The target is a C1q domain-containing protein from an unclassified member of the Caudoviricetes, the tailed bacteriophages.

Target sequence: MASILKVNELQHTGGTSAMTVDSSGRLAYPAQPRFMVKLASNATIPDANDTAWSVDDATWDERFDVGGCFANGIFTAPVAGVYHIHYQVYANPSVGNYIGASMTGTAITESFGINTLWSFRAGGNDSGFQHTVLVNATAGKTIGFGTYGSGSSTARADGTFIFGYKVA

Its site comprises the strand from N115 to A122, nearby strand residues Y98 and Y148, and loops carrying D50, V95 to N97, G113 and I114. The binder is a 77-residue miniprotein.

Starting sequence: SELEELLNLAMTDGEAIEEIKKLAAKASPENRKIVIDLLKFMVKHKVTKFDSEEFVQFVRDLAEGKDNPSVSLEVDN

Predicted complex (target, then binder):
């Protein structure tokens, strides 16, 4: 007979909940870092300027944030771990132009050995594009998010967002 | 040409340079502009880390008229 644990909860020895099991056998991880923010309003991607997003919290509409992962336009790893980070930009640069999205910071340096990861997309139609990574970060390491355009365009609030969570 | 000058500044892979020249010649003027402007970005930011095959494929996709091709670049400090 296989070993079975019948528990409603696992706690750290100090009483903090690590995992819960509901009556249908579904798990929850109440303390695991996770976040999602959405661009609060349409924003300009200026011509030939590699600009980080505003450090103002008003730029990003917080949908949720467990662990204090995201503030002032910056992801900060609240604990050491591997994080899945997704950055999506929805914009419509004209034909003959492109836009870029960047992830910069100490978590990028630590994981990839470079300052900035860029992804570029040629224009011509309304489209979103994604820039997704796994980062292995020590606590306090950061990712800042930026854009670049070969001509001016608009990042759309209805398709521009950042999310992430700790995988392990 | 401006394209050839930029390619020689941005990369050292001679086979990739020649293939990009061929592909860019087939691309529309708008898509050649994308290649030129991205090469200017790479030179300005002294980009030295990228996948030559991925960049060649990006130019090929533009020359073939594919919608919204993309490419990744790594920038050192």
């Amino acid at each position: 007979m296989a070993s079975i644990l019948k528990v409603n909860e696992l706690q750290h020895t100090g009483g903090t909940s690590a995992m819960t099991v509901d009556s249908s056998g579904r798990l929850a991880y109440p303390a695991q870092p996770r976040f999602m923010v959405k661009l609060a309003s349409n924003a300009t991607i200026p011509d030939a300027n590699d600009t980080a997003w505003s450090v103002d919290d008003a730029t990003w509409d917080e949908r949720f944030d467990v662990g204090g992962c995201f503030a002032n336009g910056i992801f900060t790893a609240p604990v050491a771990g591997v994080y899945h980070i997704h950055y999506q930009v929805y914009a419509n640069p004209s034909v003959g132009n492109y836009i870029g999205a960047s992830m910069t910071g100490t978590a990028i340096t630590e994981s990839f050995g470079i300052n900035t990861l860029w992804s570029f997309r040629a224009g011509g139609n309304d489209s979103g594009f994604q820039h997704t990574v796994l980062v292995n970060a020590t606590a306090g390491k950061t990712i800042g998010f930026g854009t670049y355009g070969s001509g001016s365009s608009t990042a759309r609030a209805d398709g521009t967002f950042i999310f992430g969570y700790k995988v392990a | 040409s401006e394209l050839e000058e930029l390619l020689n500044l941005a990369m050292t892979d001679g086979e990739a340079i020649e293939e990009i020249k061929k592909l860019a010649a087939k691309a529309s003027p708008e898509n050649r502009k994308i290649v030129i402007d991205l090469l200017k970005f790479m030179v300005k930011h002294k980009v030295t880390k990228f996948d030559s095959e991925e960049f060649v494929q990006f130019v090929r996709d533009l020359a073939e008229g594919k919608d919204n091709p993309s490419v990744s670049l790594e920038v050192d400090n």

Every structure and outcome here is a prediction, with no affinity measurement behind it.

The first mutant combines E30N, I34F and F41V in binder helix 3 with P69V in a loop. The starting design has no reliable placement on the target, so the original residues have no assignable partners. The calculation disfavors the mutant. It is equally unplaced, leaving no contacts to explain the difference.

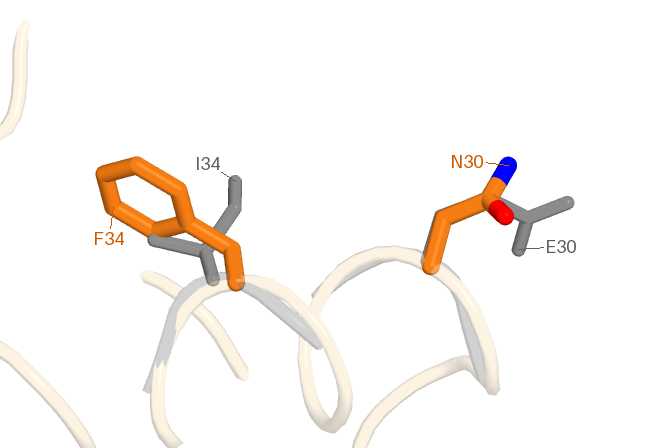
I34F and E30N, with the old binder laid onto the new pose, old side chains gray and new ones orange; target residues, blue in the close-ups, are too distant to be drawn here. Dashes in these pictures mark polar contacts in a single prediction; the text counts only contacts that most of the models share.

S72T adds a methyl group in the binder's strand, again at a position without known partners. The modelled interface improves, and this mutant becomes the current lead. The binder now has a defined placement, with T72 resting against target L117 and hydrogen-bonding to S119. Threonine keeps the hydroxyl of serine but has a greater preference for strands, which may help this segment pair with the target's strand.

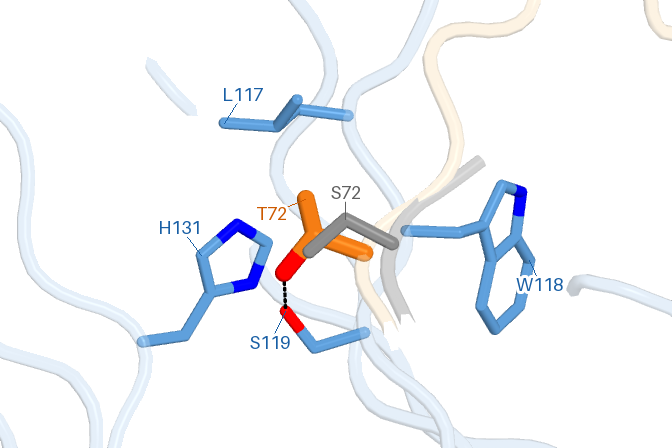
S72T with target L117, W118, S119 and H131.

The next mutant carries F41R, S70A, V71G and L73K. In the current lead, F41 lies against the target aromatics W118, F120 and Y148, and S70 against R121. V71 and L73 form backbone hydrogen bonds with target F120 and W118, respectively, and L73 also contacts F120. Predicted affinity decreases sharply, and the placement becomes uncertain. Two charges beside an aromatic surface and a flexible glycine in the strand are all plausible causes.

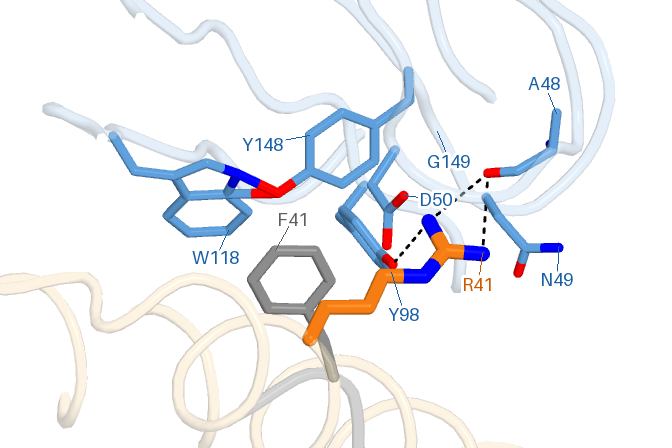
F41R with target residues including D50, Y98, W118 and Y148.

E30F, L62F and E74I replace binder residues that contact target V95, graze A122 and contact I114, respectively. The effect is predicted to be strongly negative. No dependable complex emerges; the two new rings may crowd the binder's helices or the target's loops, but no single mutation can be blamed.

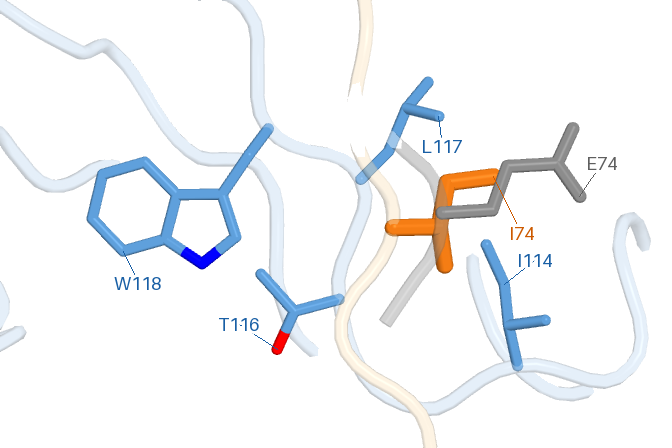
E74I, with the mutant laid onto the earlier design's pose, beside target I114, T116, L117 and W118.

E74L alone replaces the strand glutamate that lies against target I114. The calculation finds little difference, and the current lead is retained. L74 reaches both I114 and L117, and binder K44 gains a salt bridge to target D50. Leucine suits these aliphatic neighbors, yet the added contacts bring no clear advantage.

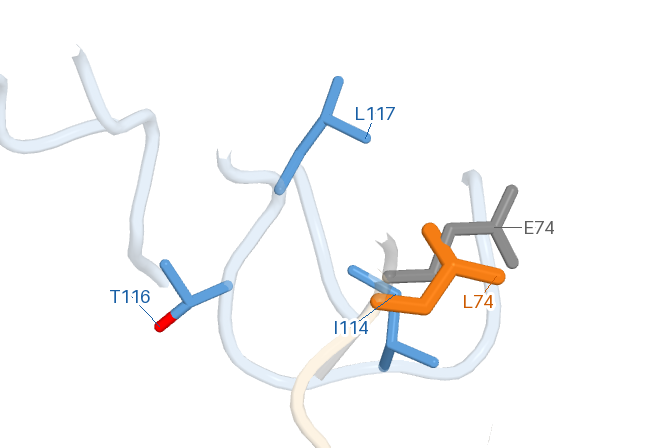
E74L with target I114, T116 and L117.

K33R, F41H and D76E come next. Binder K33 hydrogen-bonds to target N97 and the backbone of G96, F41 occupies the aromatic patch, and D76 contacts I114. This mutant is far inferior by the score and cannot be positioned reliably. The other two mutations conserve charge, so suspicion falls on histidine, a smaller and more polar ring than phenylalanine, although its effect is not isolated.

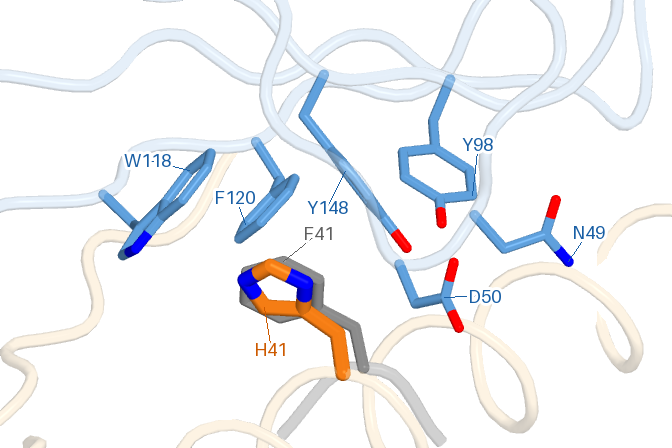
F41H with target residues including Y98, W118, F120 and Y148.

Another mutant joins D37M, F41Y, E74V and V75G. Binder D37 only brushes target Y98, while F41 meets the aromatic patch and E74 meets I114. V75 pairs its backbone with target N115 and T116 and leans on W118. The modelled interface deteriorates, and its geometry is no longer defined. Glycine could loosen the strand, or the tyrosine hydroxyl could fit poorly among the rings.

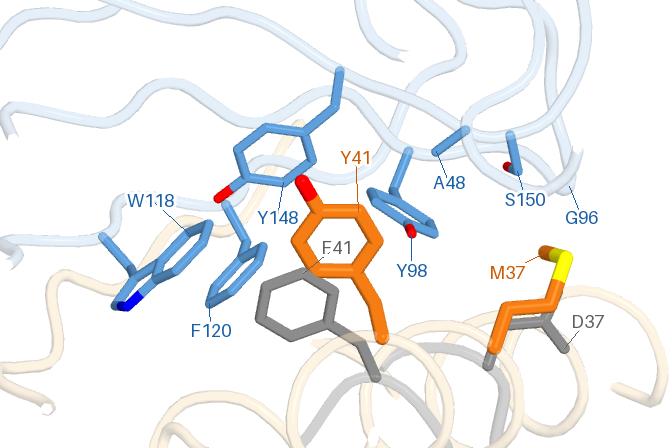
F41Y and D37M with target residues including Y98, W118, F120 and Y148.

H45R is then paired with E74L. The loop residue H45 makes marginal contact with target D50, and E74 adjoins I114. The pair is favored by the calculation, and both mutations enter the current lead. R45 forms a salt bridge with D50, while L74 again spans I114 and L117. Since E74L alone was about neutral, the gain probably comes from the longer, reliably charged arginine, perhaps in concert with the leucine.

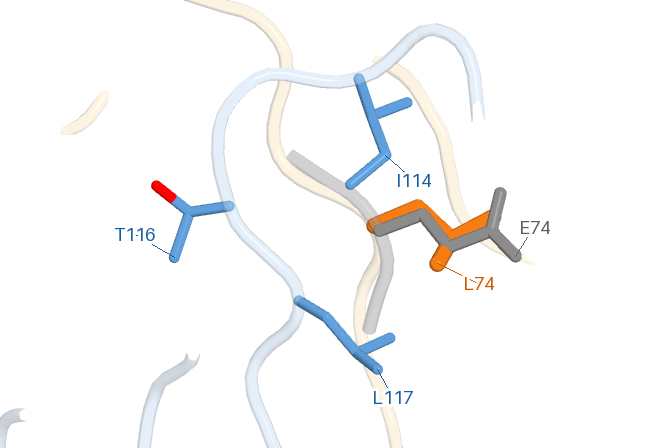
E74L, in the mutant also carrying H45R, with target I114, T116 and L117.

L38I, N68S and D76E alter three contact positions. Binder L38 lies against target Y98 and F120, N68 contacts R121 and hydrogen-bonds to the backbone of A122 and G123, and D76 skims I114 and N115. Predicted affinity decreases. I38 and E76 keep the same partners, and S68 trades the bond to G123 for one to N125. These modest shifts do not explain the result, though isoleucine's β-branch may suit helix 3 less well than leucine.

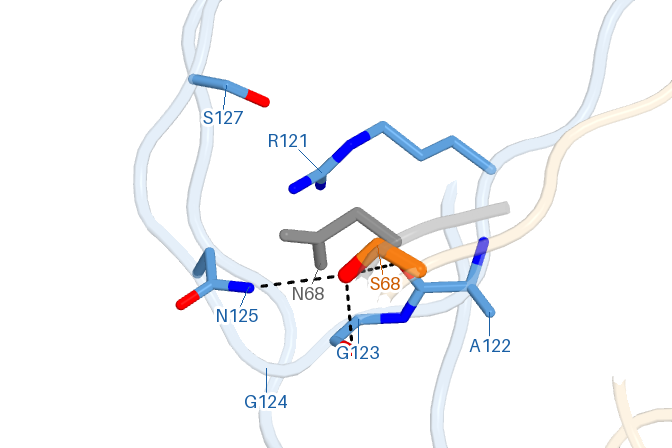
N68S with target R121 to N125 and S127.

N68S is also tested with V43A and F50R. N68 has the loop contacts just described, whereas binder V43 and F50 make no persistent contact with the target. The predicted effect is positive, and all three are carried forward. S68 retains only the contact with R121, and the P69 contact with A122 and the V75 backbone bond to N115 disappear. Meanwhile, binder D37 settles against Y98, and D76 against N115, hydrogen-bonding to its backbone. The gain may be indirect, arising from a small adjustment of the binder's helices.

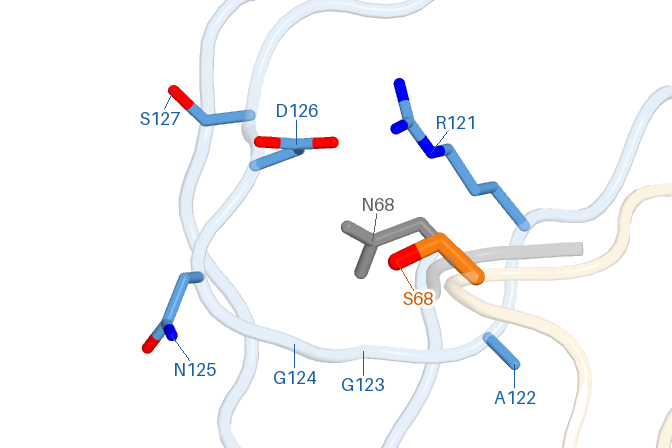
N68S, in the mutant also carrying V43A and F50R, with target R121 to S127.

T12S, R32L and D51S change binder positions with no lasting target contact, and D76E accompanies them, replacing the aspartate bonded to target N115. Predicted affinity increases greatly, and the current lead takes all four mutations. E76 only grazes N115, but V75 regains its backbone bond to that residue. Binder V71 loses side-chain contact with F120, and N77 loses one hydrogen bond to N115 and its contact with T116. The contacts do not account for so large a gain, which may reflect a better-organized binder fold.

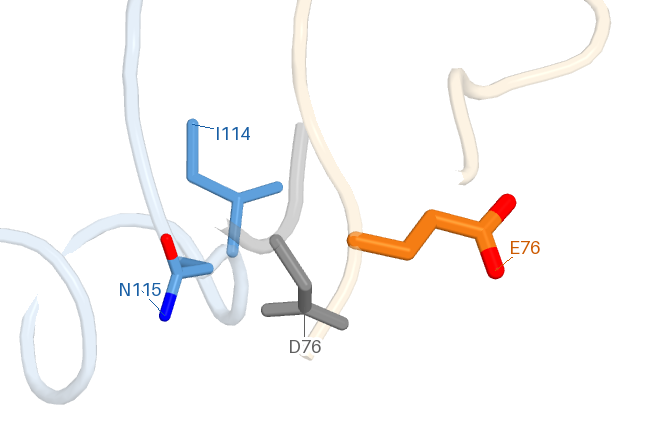
D76E with target I114 and N115.

D37L and F58M replace binder residues resting on target Y98 and A122, respectively. The modelled interface deteriorates markedly. L37 still meets Y98, but M58 scarcely reaches A122, and binder I34 loses Y98 as K33 closes on G96. Helix 3 may have shifted, through either the change at 37 or the loss of the rigid ring at 58.

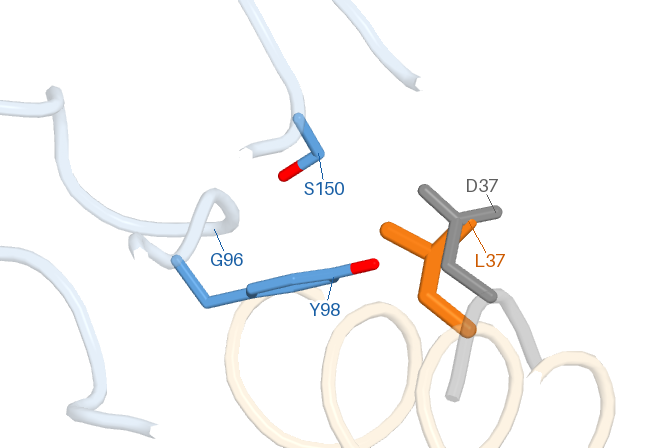
D37L with target G96, Y98 and S150.

E30D, F58Y, S68M and V75I are made together. Binder E30 contacts target V95 and G96, F58 contacts A122, S68 contacts R121, and V75 pairs with the backbone of N115 and T116. The calculation strongly disfavors this combination. D30 keeps its partners, M68 adds S127, I75 adds side-chain contacts with T116 and W118, and binder P69 and V71 regain contacts. However, Y58 only brushes R121 and A122, and I34 again loses Y98. Both replacements of F58 show this pattern, suggesting that phenylalanine helps seat the helices, though neither was tested alone.

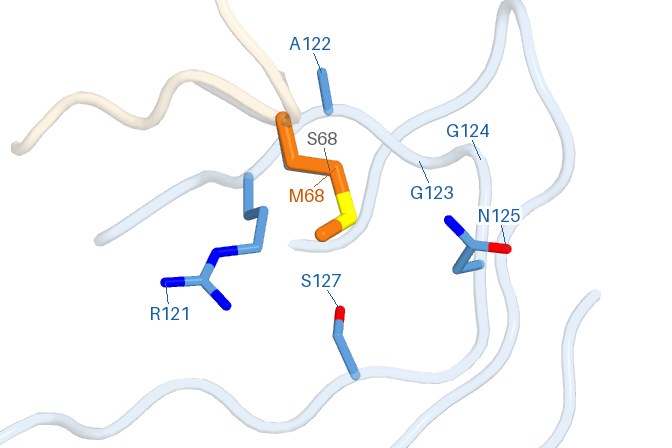
S68M with target R121 to N125 and S127.

E30I, K33A and F41N all fall in helix 3, where E30 meets target V95 and G96, K33 lightly touches G96, and F41 fills the aromatic patch. Predicted affinity falls steeply, and the binder loses its defined position. A small polar amide is probably a poor substitute for a ring against W118, F120 and Y148, but the other mutations may contribute.

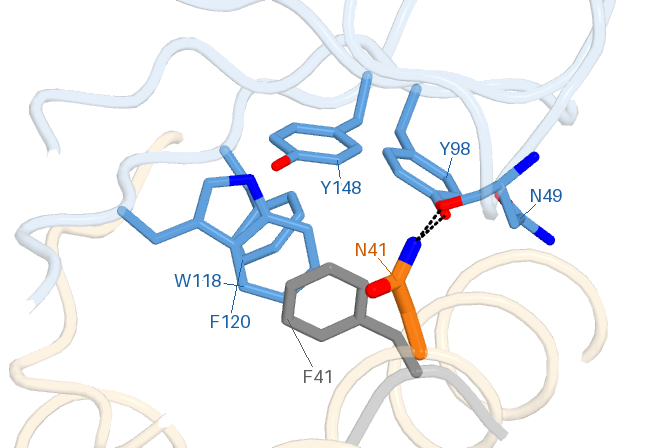
F41N with target residues including Y98, W118, F120 and Y148.

D37V and L38A change adjacent binder residues that both contact target Y98, with L38 also reaching F120. By the score, the mutant is much inferior, and no trustworthy complex is obtained. Alanine likely leaves a gap beside the two rings, while valine is a poorer helix former than most nonpolar residues.

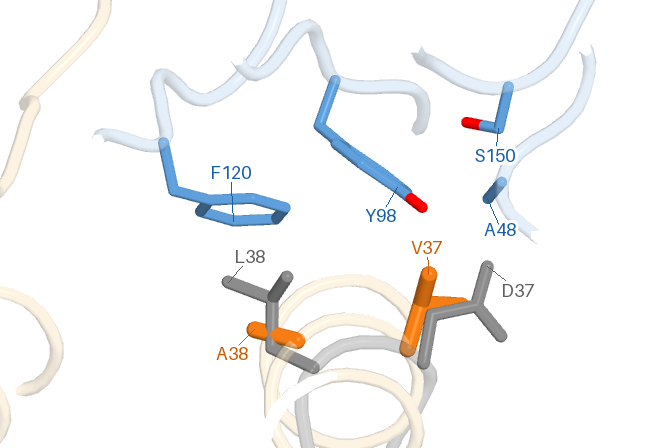
D37V and L38A with target A48, Y98, F120 and S150.

The best design overall carries T12S, R32L, V43A, H45R, F50R, D51S, N68S, S72T, E74L and D76E. It is far superior to the start by the score, and its interface is predicted with confidence.

Final sequence: SELEELLNLAMSDGEAIEEIKKLAAKASPENLKIVIDLLKFMAKRKVTKRSSEEFVQFVRDLAEGKDSPSVTLLVEN

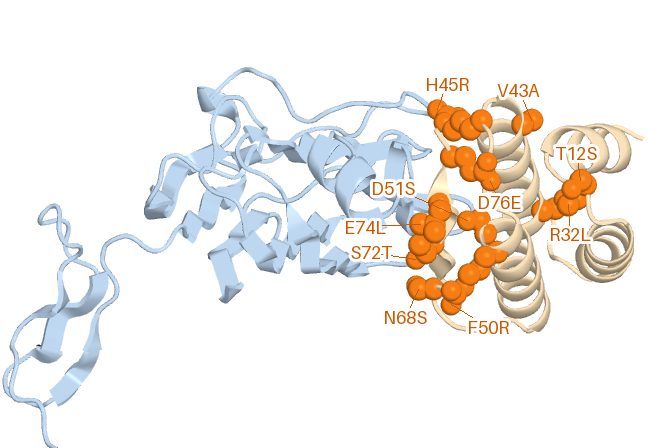
The final complex, with the target pale blue, the binder pale orange and side chains that differ from the start as orange spheres.

The predictions favor a binder that pairs backbone to backbone with the target's strand, through P69, V71, L73 and V75 opposite target A122, F120, W118 and N115–T116, with N77 bonding to the backbone of G113 and N115. Threonine at binder position 72 first establishes this arrangement, although it is not among the final direct contacts, and leucine at 74 is accommodated by I114 and L117. The target's aromatic surface of Y98, W118, F120 and Y148 calls for sizeable nonpolar side chains, supplied by binder I34, L38, F41 and L73. At the margins, the models favor phenylalanine at 58 against target A122 and arginine at 45 against D50.

Mutants that replace binder F41, L38 or F58, or put glycine in the strand, are all disfavored by the calculation, so these changes are best avoided, with the caveat that each was made alongside others. Additional contacts alone do not ensure higher predicted affinity, and positions away from the interface also deserve attention.